Q: What is the target?

A: It is a DUF4188 domain-containing protein from Halobacteria, possibly just one domain of it. The binder is a 75-residue minibinder. All structures and outcomes here are computed, not measured, with each effect resting on how a structure predictor rates the interface.

Q: Here are the sequences.

Target: MAAEMDEGFVIYINGMRLNTLRALPHWLVANWKVAKMFRELEADPDSGFLGYTPIFLGLRKGAAMQYWRSLEDLQRFATDPNGSHIPAWKWYNETADPDGGLGFWAELYVVDGDSFETFFRNVPPIGVGKFARMVPMDEHERRLGLSPDGSTQKSTPSQESVEKRA

Starting binder: SDEDSSEDEFFPTATAERILDELIEDDDDDNDTVIKLIKSVIKALEKFKKDEDDNDPAMVEFIESLKRLLERLEQ

Here is the predicted structure of the unmutated complex.
Amino acid sequence: MAAEMDEGFVIYINGMRLNTLRALPHWLVANWKVAKMFRELEADPDSGFLGYTPIFLGLRKGAAMQYWRSLEDLQRFATDPNGSHIPAWKWYNETADPDGGLGFWAELYVVDGDSFETFFRNVPPIGVGKFARMVPMDEHERRLGLSPDGSTQKSTPSQESVEKRA
Amino acid sequence: SDEDSSEDEFFPTATAERILDELIEDDDDDNDTVIKLIKSVIKALEKFKKDEDDNDPAMVEFIESLKRLLERLEQ
């Protein structure tokens, strides 16, 4: 099975690392703040939040891979003065980080509908499969003009000459 | 009738329980350090619950399980 989503989507990854055990209380609070934010986003059909997948990277390190309909939706959530994201980030900077006991990272990717490929075999709908159209792999390859034998259509790039204007 | 499948959403609690279990089983850590850490976790989560007005049943049960563990360790 393959996922198809012609309009594209946004991947936003937020991760945390427990650098010292003294930060365990803050680490748990941070995770519950994130869980509450996701509950609120899932309850709002206009948020543009498509879902998330938790990622286990070890006992002391994890992330949530979020899927958003558009960058505009994510930016609206992140900058909403009445939303939960600004207070959570302020709490992290003022409370959780002063000793470096709780690490944080984020990654943001804007994905065009023709810029990703997936493969699903013997798994329930996970990741992109939670919200994208799921089709048989041969149907997906046929729609994109791909050959089962690995042949590809080559496009010849056409570029205008750069002319010097002097 | 809806007692199935949904309980796996609280990944952080399972991880925290594993960390605390490993600390308790490590004979090089004294119980005083583990007790102080557990007390700090309870205090932080109860403050979060109060400040956010959040009555998440999984968080409430996790706090209660920590209080029971603390009671056993302080005997």

Where does the binder sit?

A: Its three helices meet a largely hydrophobic helical stretch of the target, from L21 to W32, and the nearby loop residue L59. At one edge, acidic binder residues face target K33, K36 and R39. Each trial alters the current lead, initially this starting design.

Q: What happens with the binder replacements E22D, E52Y and D54T?

A: The design ranks far worse, and its position on the target becomes uncertain. Binder E22 only grazes target L59, but E52 forms salt bridges with target K33 and K36, and D54 with target R39. Removing those charges is a plausible cause, though no replacement is tested alone.

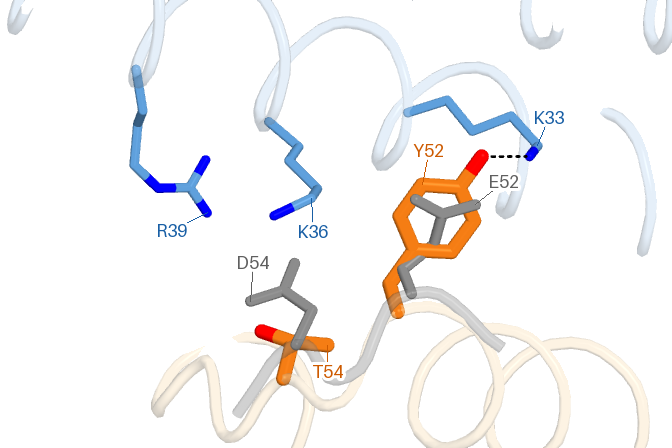
E52Y and D54T near target K33, K36 and R39, with old side chains in gray, new ones in orange and target residues in blue. In every panel, a dashed line is a polar contact in that particular model; the text counts only contacts that most of the models share.

Q: And P12S, A58I and M59F?

A: The modelled interface deteriorates sharply, leaving no reliable placement. In the current lead, binder P12 rests against target N31, while M59 meets target W32 and A58 just reaches it. The bulkier side chains may crowd that tryptophan.

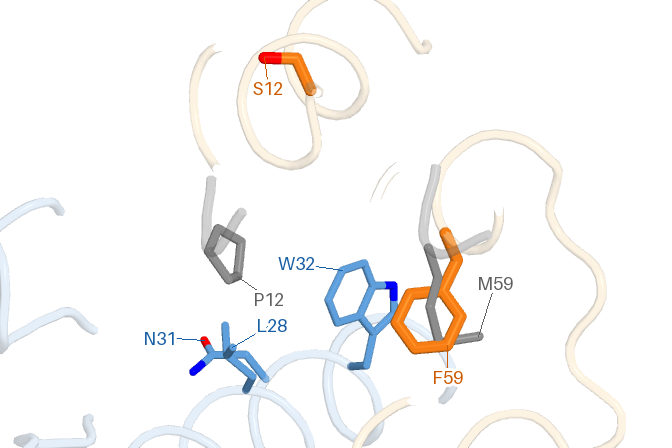
P12S and M59F, overlaid on the earlier pose, with target L28, N31 and W32.

Q: How do F11A, L20V and D56N fare?

A: They rank worse. Binder position 11 has no stable contact either way, and position 20 loses a faint touch on target L24. Binder D56 hydrogen-bonds to target W32 and pairs with target R39, whereas neutral N56 merely lies against W32. Those lost polar contacts may contribute.

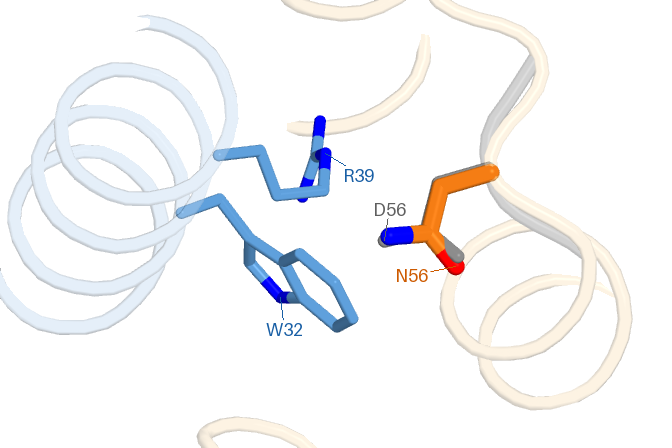
D56N beside target W32 and R39.

Q: What about P12I, A44R and E52K?

A: Computed binding goes down steeply, and the binder has no dependable pose. E52K puts a positive charge where the binder faces target K33 and K36, which could turn attraction into repulsion. Larger side chains also replace binder P12, by target N31, and A44, by target P25, so the cause may be shared.

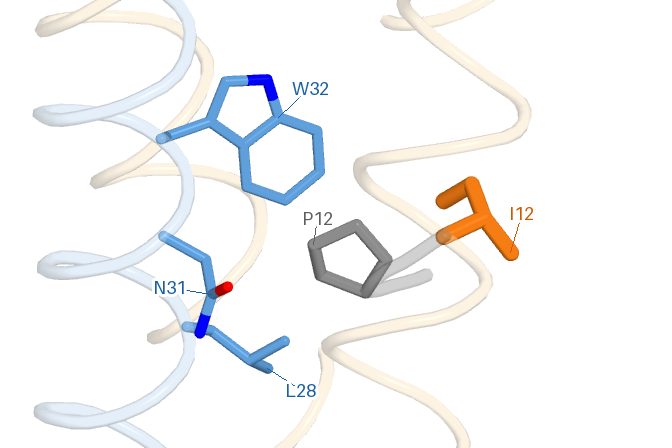
P12I, overlaid on the earlier pose, near target L28, N31 and W32.

Q: What does L37W do alone?

A: It ranks far worse. Binder L37, in the second helix, lies against target L24, and with tryptophan there the prediction cannot settle on a complex. The large, rigid ring probably does not fit the space that leucine fills.

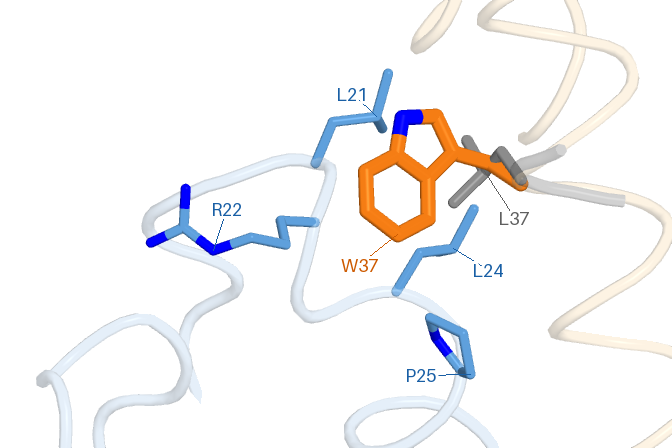
L37W with target L21, R22, L24 and P25.

Q: And F10N, A44V and A58H?

A: The modelled interface deteriorates greatly, with no trustworthy pose. Binder F10 has no lasting target contact at this stage, A44 sits against target P25, and A58 brushes target W32. Both alanine sites may be short of room, but the contacts do not single out a cause.

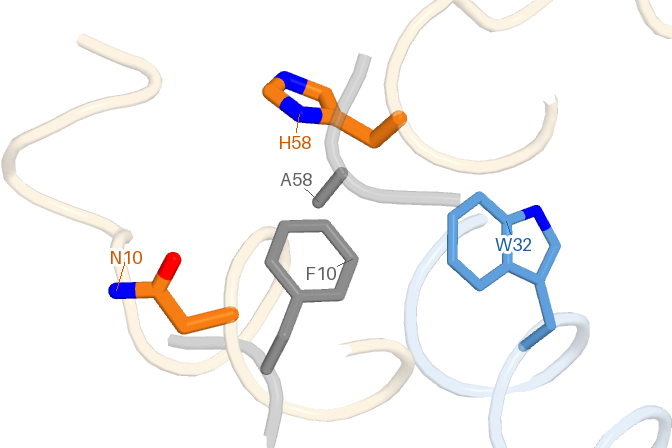
F10N and A58H, shown with target W32.

Q: What comes of I19L, V41Y and F48W?

A: This combination ranks far worse and cannot be placed reliably. Binder I19 touches target L24 and L59, V41 nestles among target L24, P25 and L28, and F48 covers target V29, W32 and K33. Larger rings at 41 and 48 could overfill the interface.

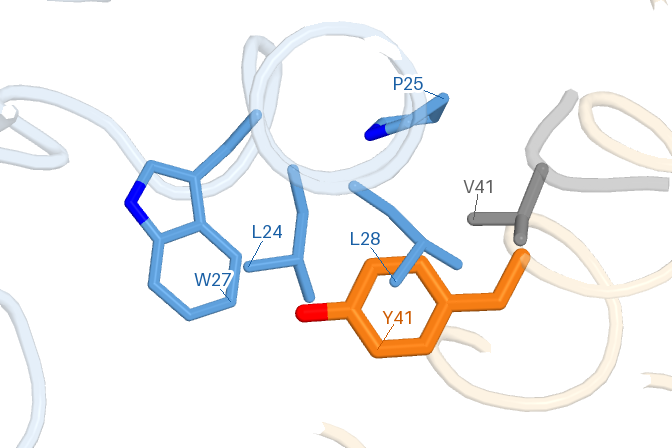
V41Y among target L24, P25, W27 and L28.

Q: What about I19L by itself?

A: It ranks better and becomes the current lead. The leucine keeps the contact with target L59 and reaches target L21 instead of L24, while binder P12 gains target W27. Moving the branch point away from the backbone seems to suit this hydrophobic patch. The previous trial's drop therefore probably involves V41Y, F48W or both.

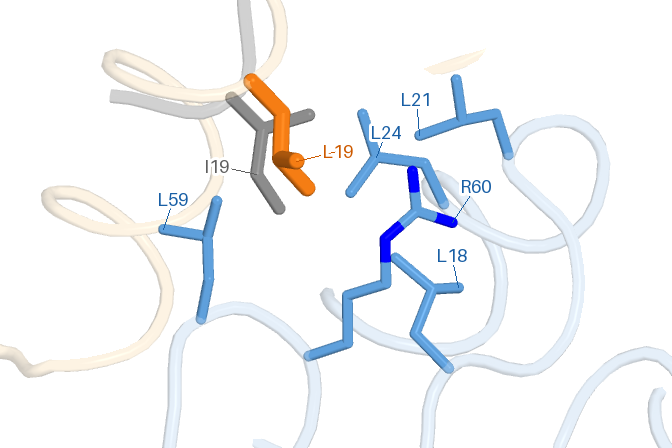
I19L with target L18, L21, L24, L59 and R60.

Q: How do A16E, L23Y and A44L turn out?

A: Computed binding goes far down, and the pose is left in doubt. Binder A16, L23 and A44 meet target L28, L21 and P25, respectively. Each replacement adds bulk against a nonpolar residue, and glutamate also brings a charge that would be costly to bury.

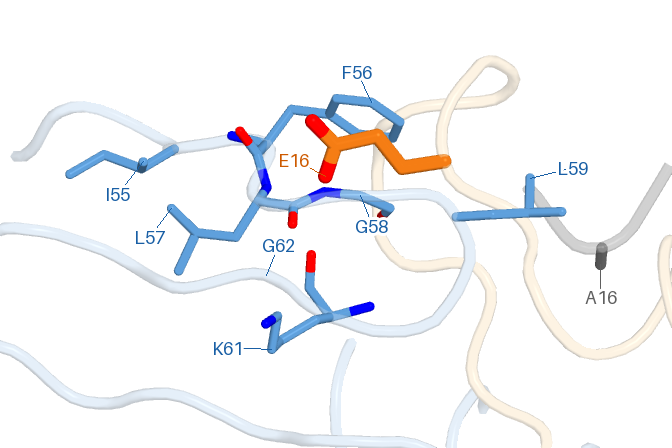
A16E, overlaid on the earlier pose, with target residues including F56, L59 and K61.

Q: And R18Y, L23D and F48G?

A: The result ranks far worse, without a credible placement. Binder R18 loses the flexible chain that lies along target L59, and L23D puts a charge by target L21. Glycine at 48 removes the ring covering target V29, W32 and K33, and may also weaken the binder's helix.

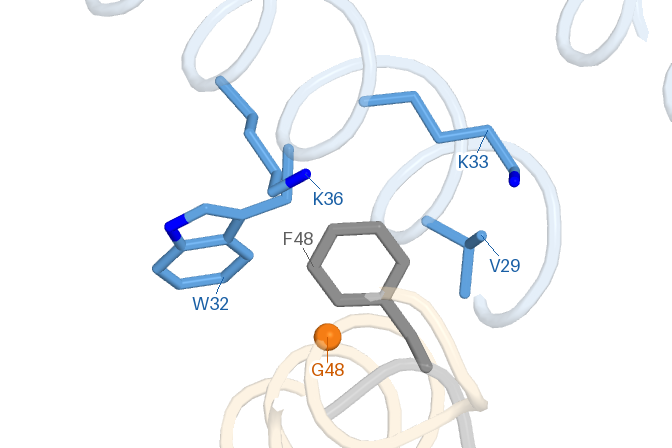
F48G, overlaid on the earlier pose, facing target V29, W32, K33 and K36.

Q: What is the effect of L19A?

A: The modelled interface deteriorates markedly. Where leucine meets target L21 and L59, alanine meets target W27, and the binder shifts. Its P12 and T13 lose their contacts, while F10 moves onto target V34 and F38 and D8 hydrogen-bonds to target Y52 through the backbone. Leucine seems to help hold the first helix in place.

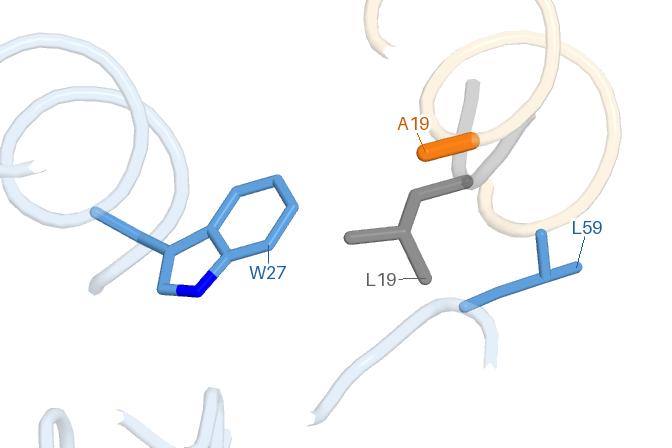
L19A, with the old binder overlaid on the new pose, near target W27 and L59.

Q: What about L19M, L23W and F62V?

A: They rank far worse, and no convincing complex emerges. Binder L19 and L23 both touch target L21, so methionine and bulky tryptophan reshape the same patch. Valine at binder 62 also removes a ring that meets target L28 and W32. Their separate effects are unknown.

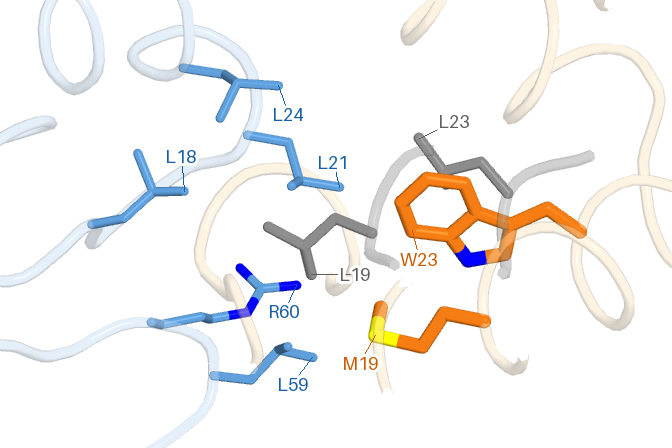
L19M and L23W, overlaid on the earlier pose, with target L18, L21, L24, L59 and R60.

Q: How does the design do with F10L, E52M and A58G?

A: Computed binding goes down a long way. Binder F10 touches target N31 and A35 in the current lead, but L10 moves to target V34, P54 and A64. Methionine at 52 still touches target K36 but cannot form salt bridges, and position 58 still only skims target W32. Binder F11 gains target N31, while L19 loses target L59 and L37 loses target P25, suggesting a less favorable seating.

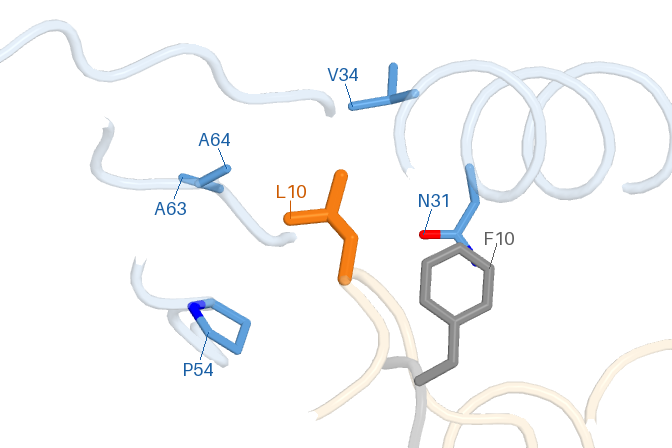
F10L, with the old binder overlaid on the new pose, near target N31, V34, P54, A63 and A64.

Q: And F10V, F11Y and P12A?

A: That design ranks far worse. Binder V10 loses the contacts with target N31 and A35, and A12 keeps target N31 but loses W27. Binder Y11 reaches target F56, and E9 gains target W32, A35 and a salt bridge to R39. These gains apparently do not make up for the losses.

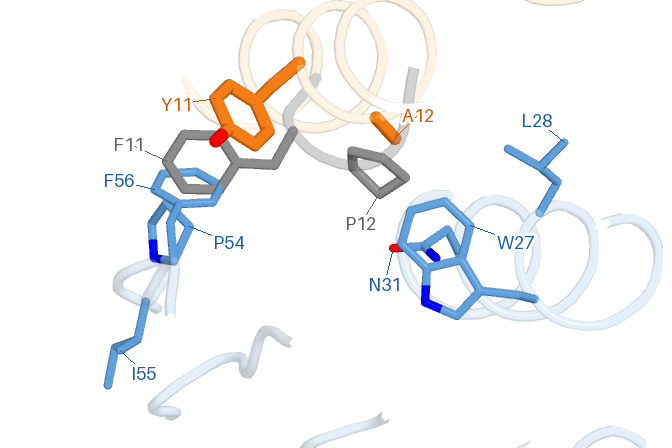
F11Y and P12A with target residues including W27, N31 and F56.

Q: What happens with E7P, F11Y and T13I?

A: The modelled interface improves, and all three carry forward in the current lead. Unlike F11, binder Y11 settles against target W27, F56 and G62 and hydrogen-bonds to the backbone of target K61. Binder I13 keeps the contact with target W32, now with a wholly nonpolar side chain, and P7 makes no stable contact. Binder T15 gains a hydrogen bond to the backbone of target L59, while F62 loses target L28. The tyrosine looks useful, perhaps needing F10 and P12 beside it, but it is never isolated.

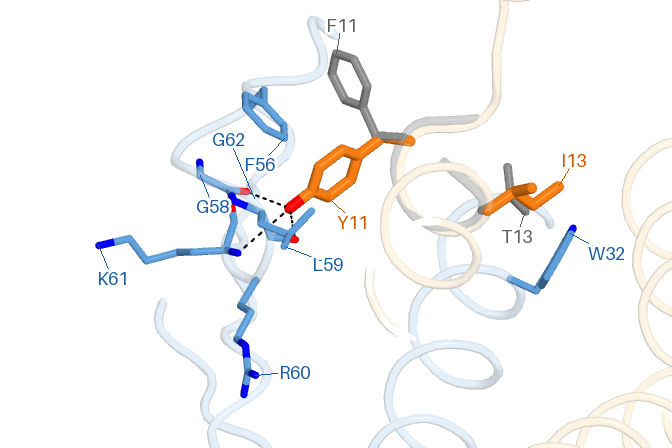
F11Y and T13I with target residues including W32, F56, K61 and G62.

Q: What about T15S, V41I and F48Y?

A: Computed binding goes up, making this the current lead. Binder S15 retains the contacts with target W27 and L59, including the hydrogen bond. I41 meets the same target L24, P25 and L28 with slightly more bulk. Y48 preserves the ring's contacts and adds a hydrogen bond to the backbone of target W32. That bond or a snugger fit at 41 could explain the gain.

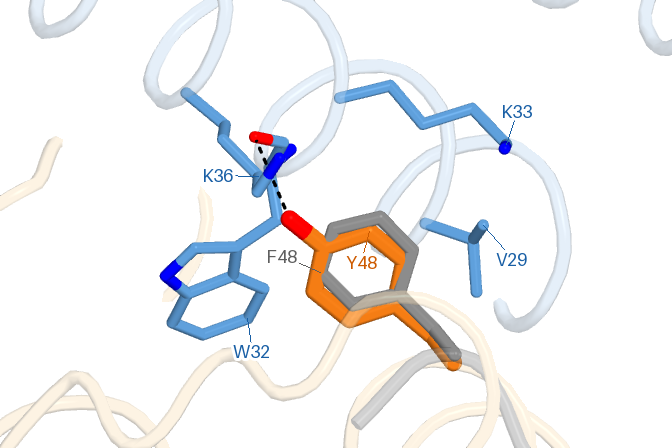
F48Y against target V29, W32, K33 and K36.

Q: What does L19A do in this background?

A: It ranks worse, so leucine stays. Binder L19 now touches target L21, L59 and R60, whereas alanine scarcely reaches L21, although binder L45 gains target V29. The drop is smaller than before, perhaps because the added hydrogen bonds help hold the pose.

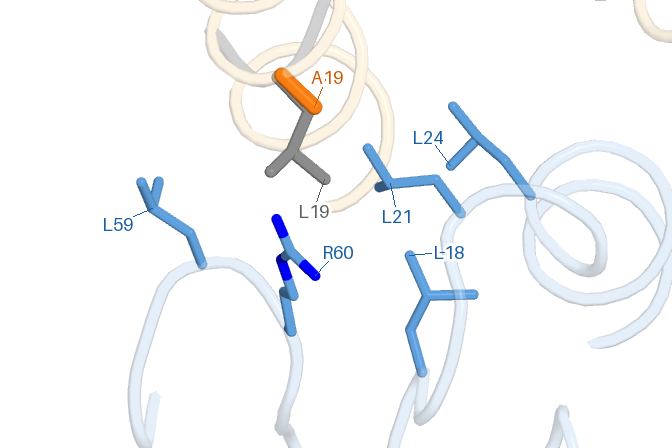
L19A with target L18, L21, L24, L59 and R60.

Q: Which design is best overall?

A: The one combining E7P, F11Y, T13I, T15S, I19L, V41I and F48Y. It ranks far better than the start, with a confidently predicted interface.

Its sequence: SDEDSSPDEFYPIASAERLLDELIEDDDDDNDTVIKLIKSIIKALEKYKKDEDDNDPAMVEFIESLKRLLERLEQ

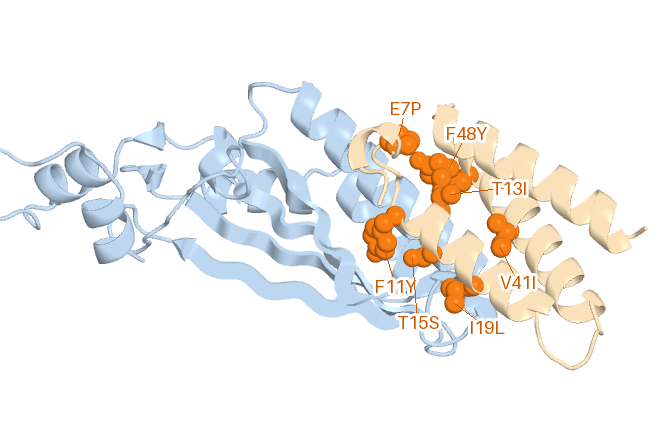
The whole final complex, with the target in pale blue, the binder in pale orange and side chains that differ from the start as orange spheres.

Q: What does this target want from a binder?

A: The predictions favor medium-sized aliphatic side chains against target L21, L24, P25 and L28. Leucine at binder 19 has the clearest support, and leucine beats tryptophan at 37. Binder I41 and L45 fill out this surface, while I13, M59 and F62 surround target W32.

Evidence from combined replacements is less certain. It favors tyrosines at binder 11 and 48 and serine at 15, which all hydrogen-bond to the target backbone, Y11 to G62 in the final model. It also supports keeping binder F10 and P12 by target N31, acids at 52 and 54 facing target K33, K36 and R39, and D56 bonded to target W32.

The predictions argue against alanine at binder 19 and tryptophan at 37. More tentatively, they discourage enlarging the alanines at 16, 44 and 58, putting big rings at 23 or 41, and removing or reversing the charge at 52.